# Editing a minibinder against HmoA

The target was the heme-degrading monooxygenase HmoA from Actinomycetes.

Target sequence: MSRVRVLLYLRGADTAQVERAYHRISTSLAGTPGLLGNELLRSPHDPAEMAVLSEWSSLEEFDVWERGPGHRASTAPLRDHQDGSRARPFAIYQVVSEYRADALS

Starting minibinder: MSIEEELELLRRMRRFQKREVRRLLRRNRRRHGPNPRAQRSLNVADEALDEVEESEESGGDKESVAALAWFVNFMVYLLLATAARNL

Here is the predicted structure of the unmutated complex.
């Protein structure tokens, strides 16, 4: 099964504000089905550029979550504005290949 | 999309999530043993949604408000999915 990584891009962010919200929320994410973890990232070149990187056990697990009744309803306004000039604030990648230092042993 | 249109979209998403938080809180209260973990997650979600609204109402920079709103909407959605699965 190929893991999936989802990046939510944030531009113009107030770094301290986002970090405070992230810390309040992160301890409550345990038990999300298929969610292996997430990280809050900040660009060293532009601190107003941040990203949330989440990792899911499979595309199927992410699709179940994304297509769930609650998720679809909460994203309905976004779907109503889908045209070619609008970009989603996130990108989805399937892990095709990976090397890790601890896996070299 | 203009920043004003983006903020209005984010407000609609936030209103929906607030309704979902209330719905799941009611479902948790009606259990024969309310789940305290779900309660905590839903309370955190409610507070995060309020923080976005307060930031916008206090005249925060529109780009930073939008960034916070996207971040909170994504994280609250994770919290709601987690809580719903435990109820």
């Amino acid at each position: 099964m190929s893991r999936v990584r989802v990046l939510l891009y944030l531009r113009g962010a107030d770094t301290a504000q986002v970090e405070r919200a992230y810390h309040r929320i992160s301890t409550s994410l345990a038990g999300t089905p298929g969610l292996l973890g997430n990280e809050l990232l900040r660009s060293p070149h532009d601190p107003a550029e941040m990203a949330v990187l989440s990792e899911w056990s499979s595309l199927e697990e992410f699709d179940v979550w994304e297509r769930g009744p609650g998720h679809r309803a909460s994203t309905a306004p976004l779907r109503d504005h889908q045209d070619g000039s609008r970009a989603r604030p996130f990108a989805i990648y399937q892990v095709v290949s990976e090397y890790r230092a601890d896996a070299l042993s | 999309m203009s920043i004003e249109e983006e903020l209005e979209l984010l407000r609609r998403m936030r209103r929906f999530q607030k309704r979902e938080v209330r719905r799941l809180l009611r479902r948790n209260r009606r259990r024969h043993g309310p789940n305290p973990r779900a309660q905590r997650s839903l309370n955190v979600a409610d507070e995060a949604l309020d923080e976005v609204e307060e930031s916008e109402e206090s005249g925060g920079d529109k780009e930073s408000v939008a960034a916070l709103a996207w971040f909170v909407n994504f994280m609250v959605y994770l919290l709601l999915a987690t809580a719903a699965r435990n109820l």

All structures and binding outcomes here were computed rather than measured.

## 1. V44L

Relative to the start, V44L made the design a better predicted binder and was carried forward. On binder helix 2, Val44 had rested against the target's Ile25, whereas the longer leucine reached its Arg24. Binder Tyr77 also gained a hydrogen bond to the target's Trp65 backbone, so the benefit may have been partly indirect.

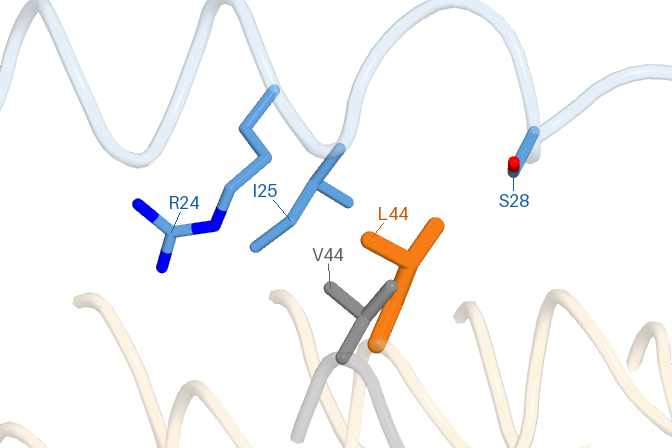
V44L, with the old side chain in gray, the new one in orange, and target Arg24, Ile25 and Ser28 in blue. Throughout, dashed lines are the polar contacts of just the one model drawn; the text goes by what most predictions agree on, which may be fewer bonds.

## 2. R85I

R85I was predicted to be highly detrimental compared with the incumbent, the best design so far. Binder Arg85 had lain against the target's Pro33, while isoleucine only grazed its Glu61 in a shifted pose. The end of helix 3 may need arginine's reach or polarity.

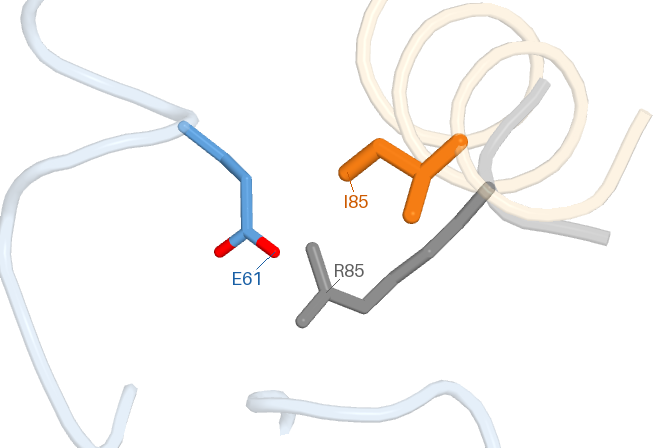
R85I near target Glu61, with the old binder laid onto the new pose.

## 3. E6I+M75I+A81S

The computed effect of E6I+M75I+A81S was strongly detrimental. Binder Glu6 had formed a salt bridge with target Arg86, Met75 had sat against target Tyr22 and Ile25, and Ala81 had made little contact. The variant could not be placed reliably, and no single edit could be blamed.

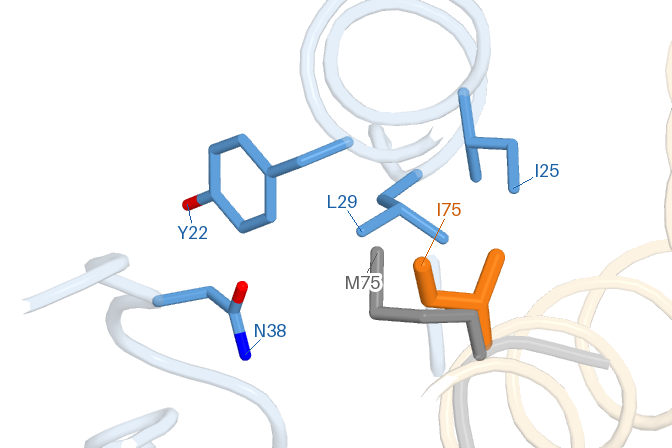
M75I laid onto the earlier pose, near target Tyr22, Ile25, Leu29 and Asn38.

## 4. E51R

For E51R, binding was expected to be weaker than the incumbent's. Reversing this helix 2 charge broke a salt bridge to the target's Arg24 and left the new arginine brushing its Gln17. Binder Glu47 took over the bridge, apparently without making up the loss.

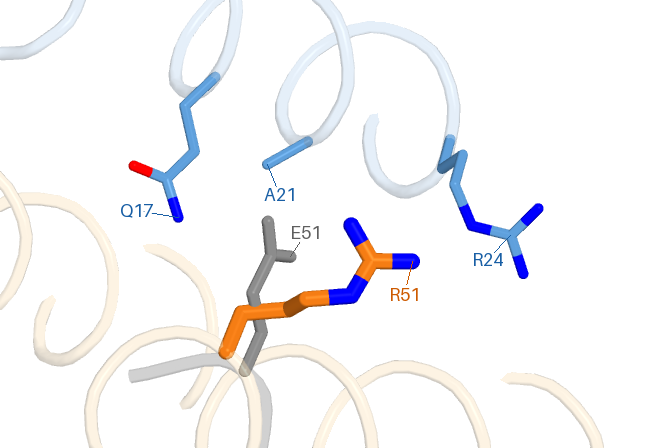
E51R beside target Gln17, Ala21 and Arg24.

## 5. L44H

L44H made the design a far poorer predicted binder. Leucine had leaned on the target's Arg24, but with histidine no dependable pose emerged. A polar ring may be a poor partner for the hydrocarbon stretch of that arginine.

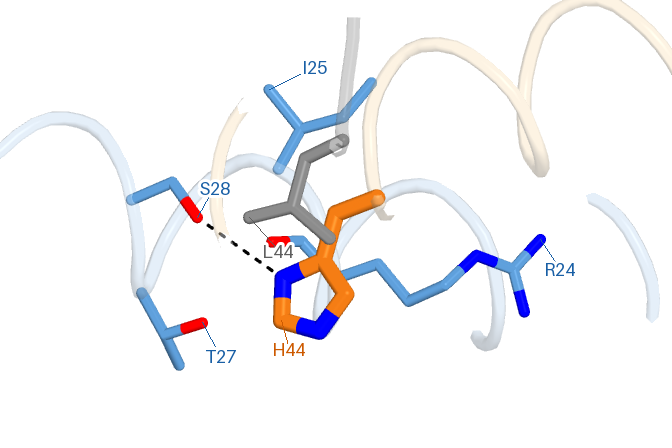
L44H among target Arg24, Ile25, Thr27 and Ser28.

## 6. R37M

Applied to the incumbent, R37M was predicted to harm binding severely. Arg37, on binder helix 2, had hydrogen-bonded to the target's Ala30 backbone. Methionine's side chain cannot donate that bond, which may explain why the binder's placement became uncertain.

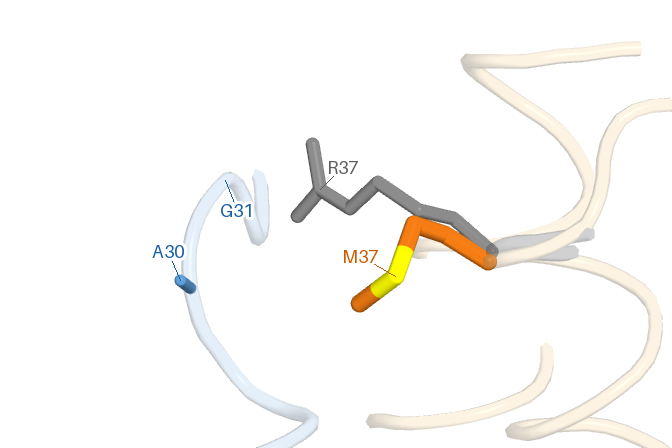
R37M laid onto the earlier pose, beside target Ala30 and Gly31.

## 7. L78Q

The modelled effect of L78Q was very unfavorable. Leu78, on binder helix 3, had nestled among the target's Leu29, Leu35 and Trp56, whereas glutamine merely skimmed Leu29. This greasy patch probably offered an amide little in return for shedding water.

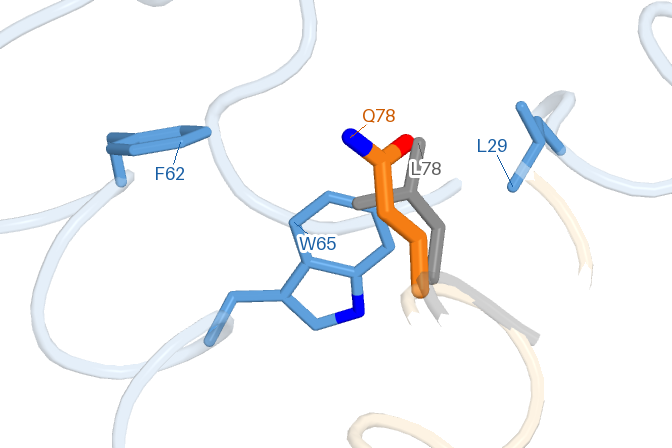
L78Q near target Leu29, Phe62 and Trp65, with the old binder laid onto the new pose.

## 8. L44H+A48V+F71I

Expected binding for L44H+A48V+F71I was much weaker than the incumbent's. In a shifted pose, binder His44 hydrogen-bonded to target Ser28, Val48 met target Arg24 and Ile25, and Ile71 kept phenylalanine's partners except target Ala21. L44H had fared badly alone, making it a plausible culprit, though the other edits were not isolated.

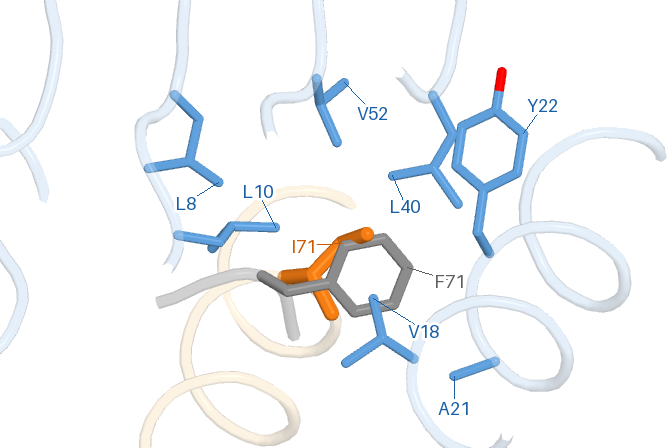
F71I among target Leu10, Val18, Ala21, Tyr22 and Val52.

## 9. Y77M

Y77M gave a poorer predicted binder than the incumbent. Tyr77, on binder helix 3, had touched the target's Trp56, Val64 and Trp65 and hydrogen-bonded to the Trp65 backbone. Methionine retained only the packing against Trp65, and that narrower grip probably explained the decline.

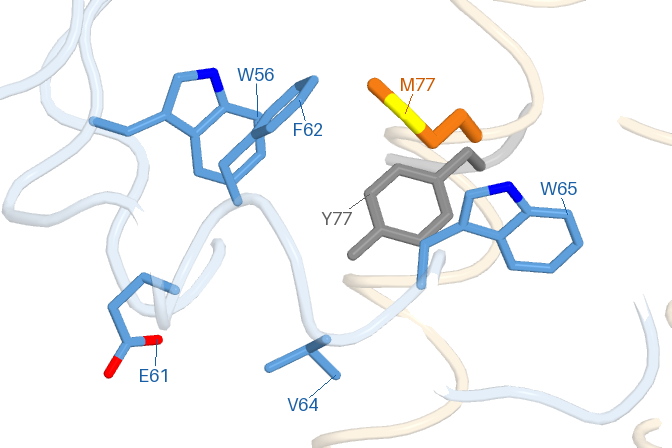
Y77M beside target Trp56, Val64 and Trp65.

## 10. E6Q

E6Q was predicted to be very damaging to binding. Neutralizing Glu6 on binder helix 1 removed its salt bridge to the target's Arg86, and glutamine found no lasting partner. Since the two side chains are similar in size, charge was the likely issue.

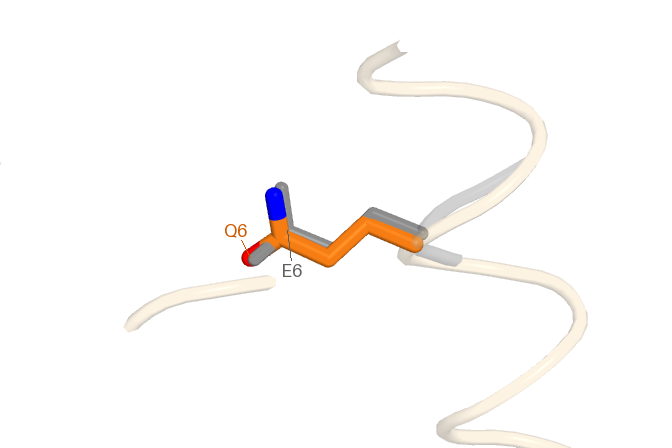
E6Q with the old binder laid onto the new pose and no target residue close enough to draw.

## 11. F71M

The computed effect of F71M was favorable, and it joined V44L in the incumbent. From binder helix 3, methionine kept the ring's contacts with target Leu10, Val18, Ala21 and Tyr22, giving up Val52. Its flexibility may have let the binder settle differently: binder Ser55 gained a hydrogen bond to target Gln17, and Ser64 a backbone-to-backbone one with target Gly12.

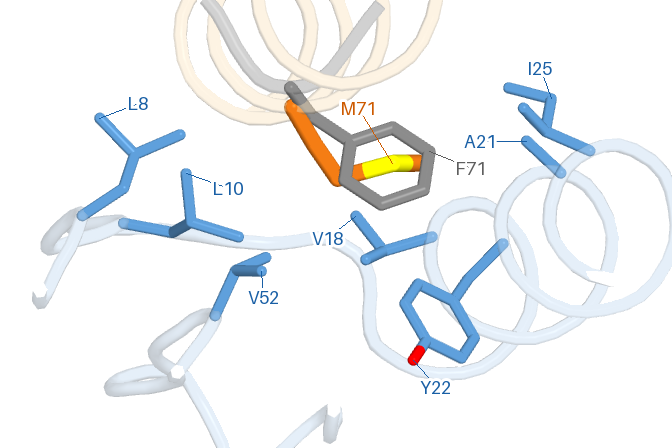
F71M among target Leu10, Val18, Ala21, Tyr22 and Val52.

## 12. F16Y+L44Y+E51Q

F16Y+L44Y+E51Q was expected to bind more weakly than the new incumbent. Binder Tyr16 loosened the contact with target Gly70, while Tyr44 lay against target Arg24. Binder Gln51 traded the Arg24 salt bridge for hydrogen bonds to that residue and the target's Gln17 backbone. The lost charge may have mattered, although this variant could not separate the edits.

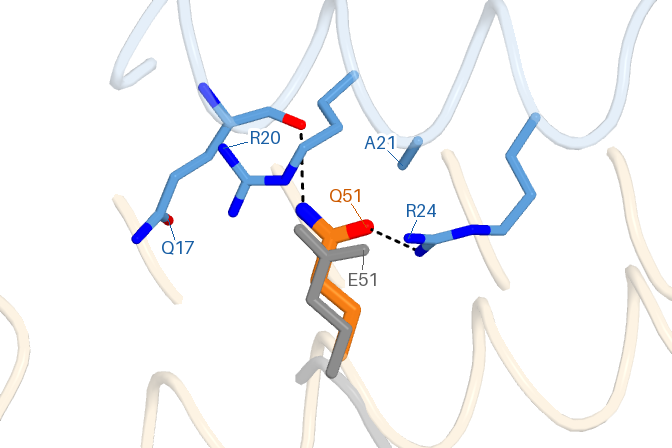
E51Q beside target Gln17, Arg20, Ala21 and Arg24.

## 13. F16Y

F16Y alone made a roughly equivalent predicted binder and was not kept. Either ring on binder helix 1 rested on the target's Gly70. That suggested the previous setback came from L44Y, E51Q or the edits acting together.

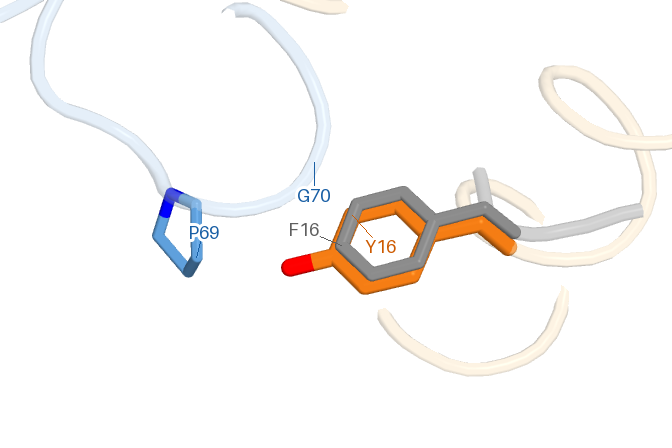
F16Y beside target Pro69 and Gly70.

## 14. F16V

F16V was predicted to be neutral, leaving the incumbent in place. Valine exchanged the target's Gly70 for its Ala73 and Ser74, while binder Met13 reached target Pro77. An aromatic ring therefore seemed dispensable here.

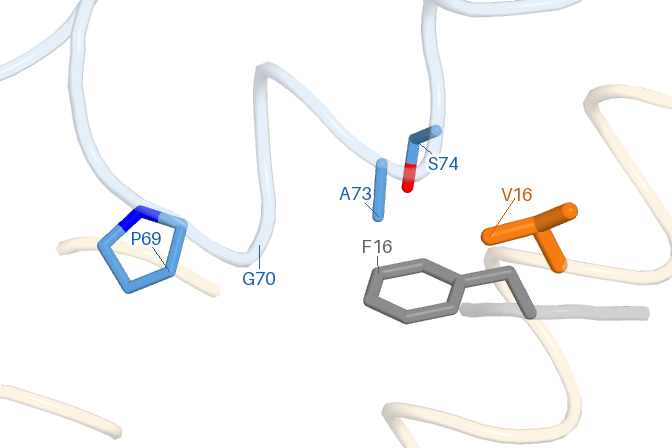
F16V near target Pro69, Gly70, Ala73 and Ser74.

## 15. L44I+S64A+A67S

The modelled effect of L44I+S64A+A67S was about neutral, and none was retained. Binder Ile44 met target Ile25, and Ala64 lost target Asp14 but preserved the Gly12 backbone bond, which needs no side chain. Binder Ser67 stayed against target Ala13, adding contact with Leu10 and a hydrogen bond to the Arg11 backbone. Gains and losses may have cancelled.

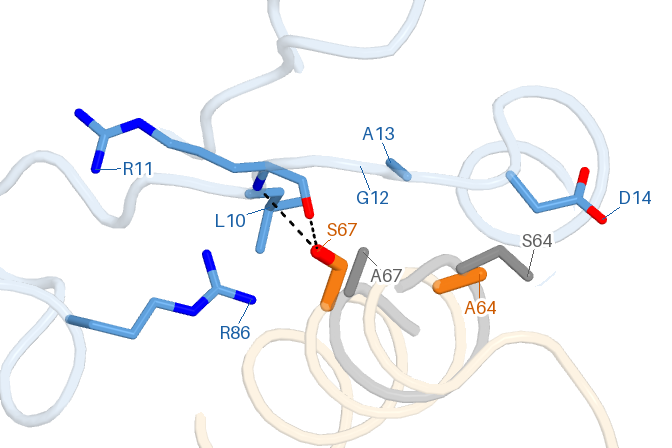
A67S and S64A along target Leu10, Arg11, Gly12, Ala13 and Asp14.

## 16. A67N

For A67N, expected binding was far weaker than the incumbent's. Where binder Ala67 had touched only target Ala13, asparagine pressed against the target's Leu10, Arg11, Gly12 and Val18 and bonded to the Arg11 backbone. However, binder Ser64 lost its hold on target Gly12 and Asp14. Serine had been tolerated in the previous variant, so the larger amide probably crowded this loop.

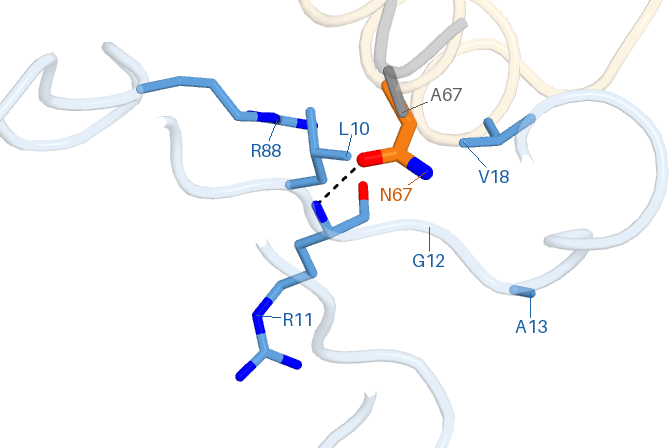
A67N among target Leu10, Arg11, Gly12, Ala13 and Val18.

## 17. F16W+F74Q+Y77D

F16W+F74Q+Y77D produced a comparable predicted binder, so the incumbent stayed. Binder Trp16 spread across target Gly70, Ala73 and Ser74, while Gln74 kept target Leu8 but lost Val52. Binder Tyr77 had by now moved to target His71, and its replacement hydrogen-bonded to the target's His71 and Ser74. These contacts may have offset reduced hydrophobic packing.

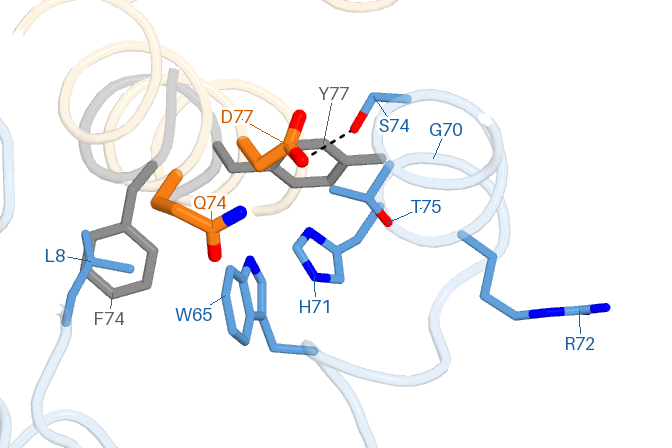
Y77D and F74Q near target Leu8, Trp65, His71 and Ser74.

## 18. F16S+Y77S+L78M

F16S+Y77S+L78M was predicted to benefit binding and became the incumbent. Binder Ser16 swapped contact with target Gly70 for a hydrogen bond to the Ala73 backbone, and Ser77 still touched target His71, without tyrosine's hydrogen bond. Binder Met78 added target Leu35 to Leu29, Trp56 and Trp65.

Binder Met13 and Gln17 also engaged the target's Pro77 and Ser74, respectively. Removing two bulky rings may have let helix 1 approach, but no edit could be credited alone.

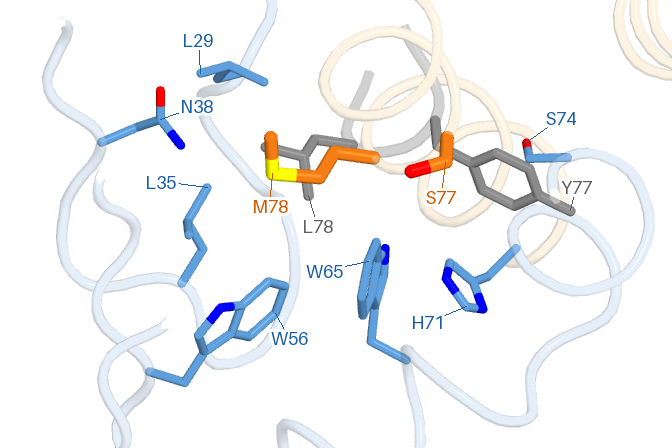
L78M and Y77S among target Leu29, Leu35, Trp56, Trp65 and His71.

## 19. E63A

The computed effect of E63A was neutral, and it was not adopted. Both glutamate and alanine on binder helix 3 only grazed the target's Arg11 and Gly12, so this charge apparently contributed little.

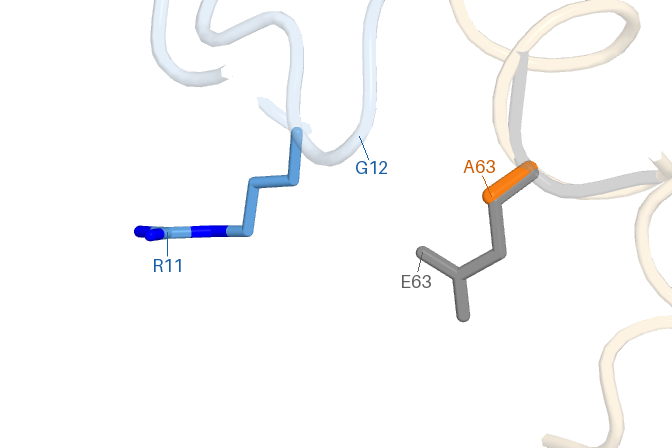
E63A beside target Arg11 and Gly12.

## The resulting design

The best design was variant 18, carrying F16S+V44L+F71M+Y77S+L78M. It was predicted to bind far better than the start, with a confidently modelled interface.

Final sequence: MSIEEELELLRRMRRSQKREVRRLLRRNRRRHGPNPRAQRSLNLADEALDEVEESEESGGDKESVAALAWMVNFMVSMLLATAARNL

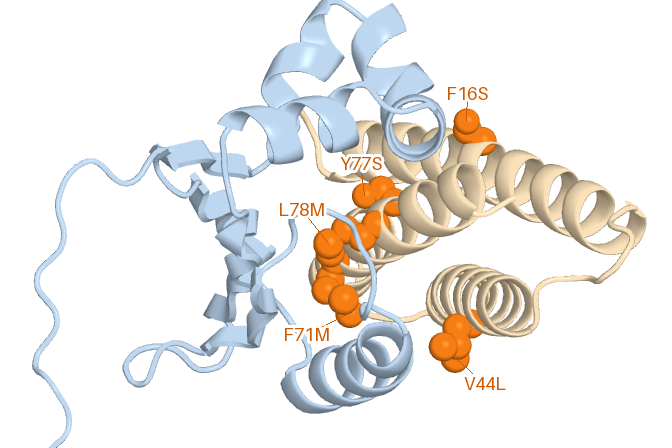
The final complex, with the target in pale blue, the binder in pale orange and side chains that differ from the start as orange spheres.

## What HmoA wants from a binder

The predictions favored a hydrophobic face on binder helix 3. Flexible methionine suited position 71, against the target's Leu10, Val18, Ala21 and Tyr22. Leucine or methionine suited position 78, beside the target's Leu29 and Trp56. Binder Trp70, Phe74, Met75 and Leu79 extended that face in the final model.

Around it, the predictions favored keeping binder Glu6 and Glu51 acidic, for target Arg86 and Arg24, although the Glu6 bridge was absent from the final model. They also favored arginine at binder positions 37 and 85 and an aliphatic residue such as leucine at 44. Binder positions 16 and 77 accepted serines when changed together with L78M.

The edits to avoid, by these predictions, were a polar amide at binder position 78, histidine at 44, a lone switch to methionine at 77, and added bulk at 67, where a small side chain appeared to let binder and target backbones meet.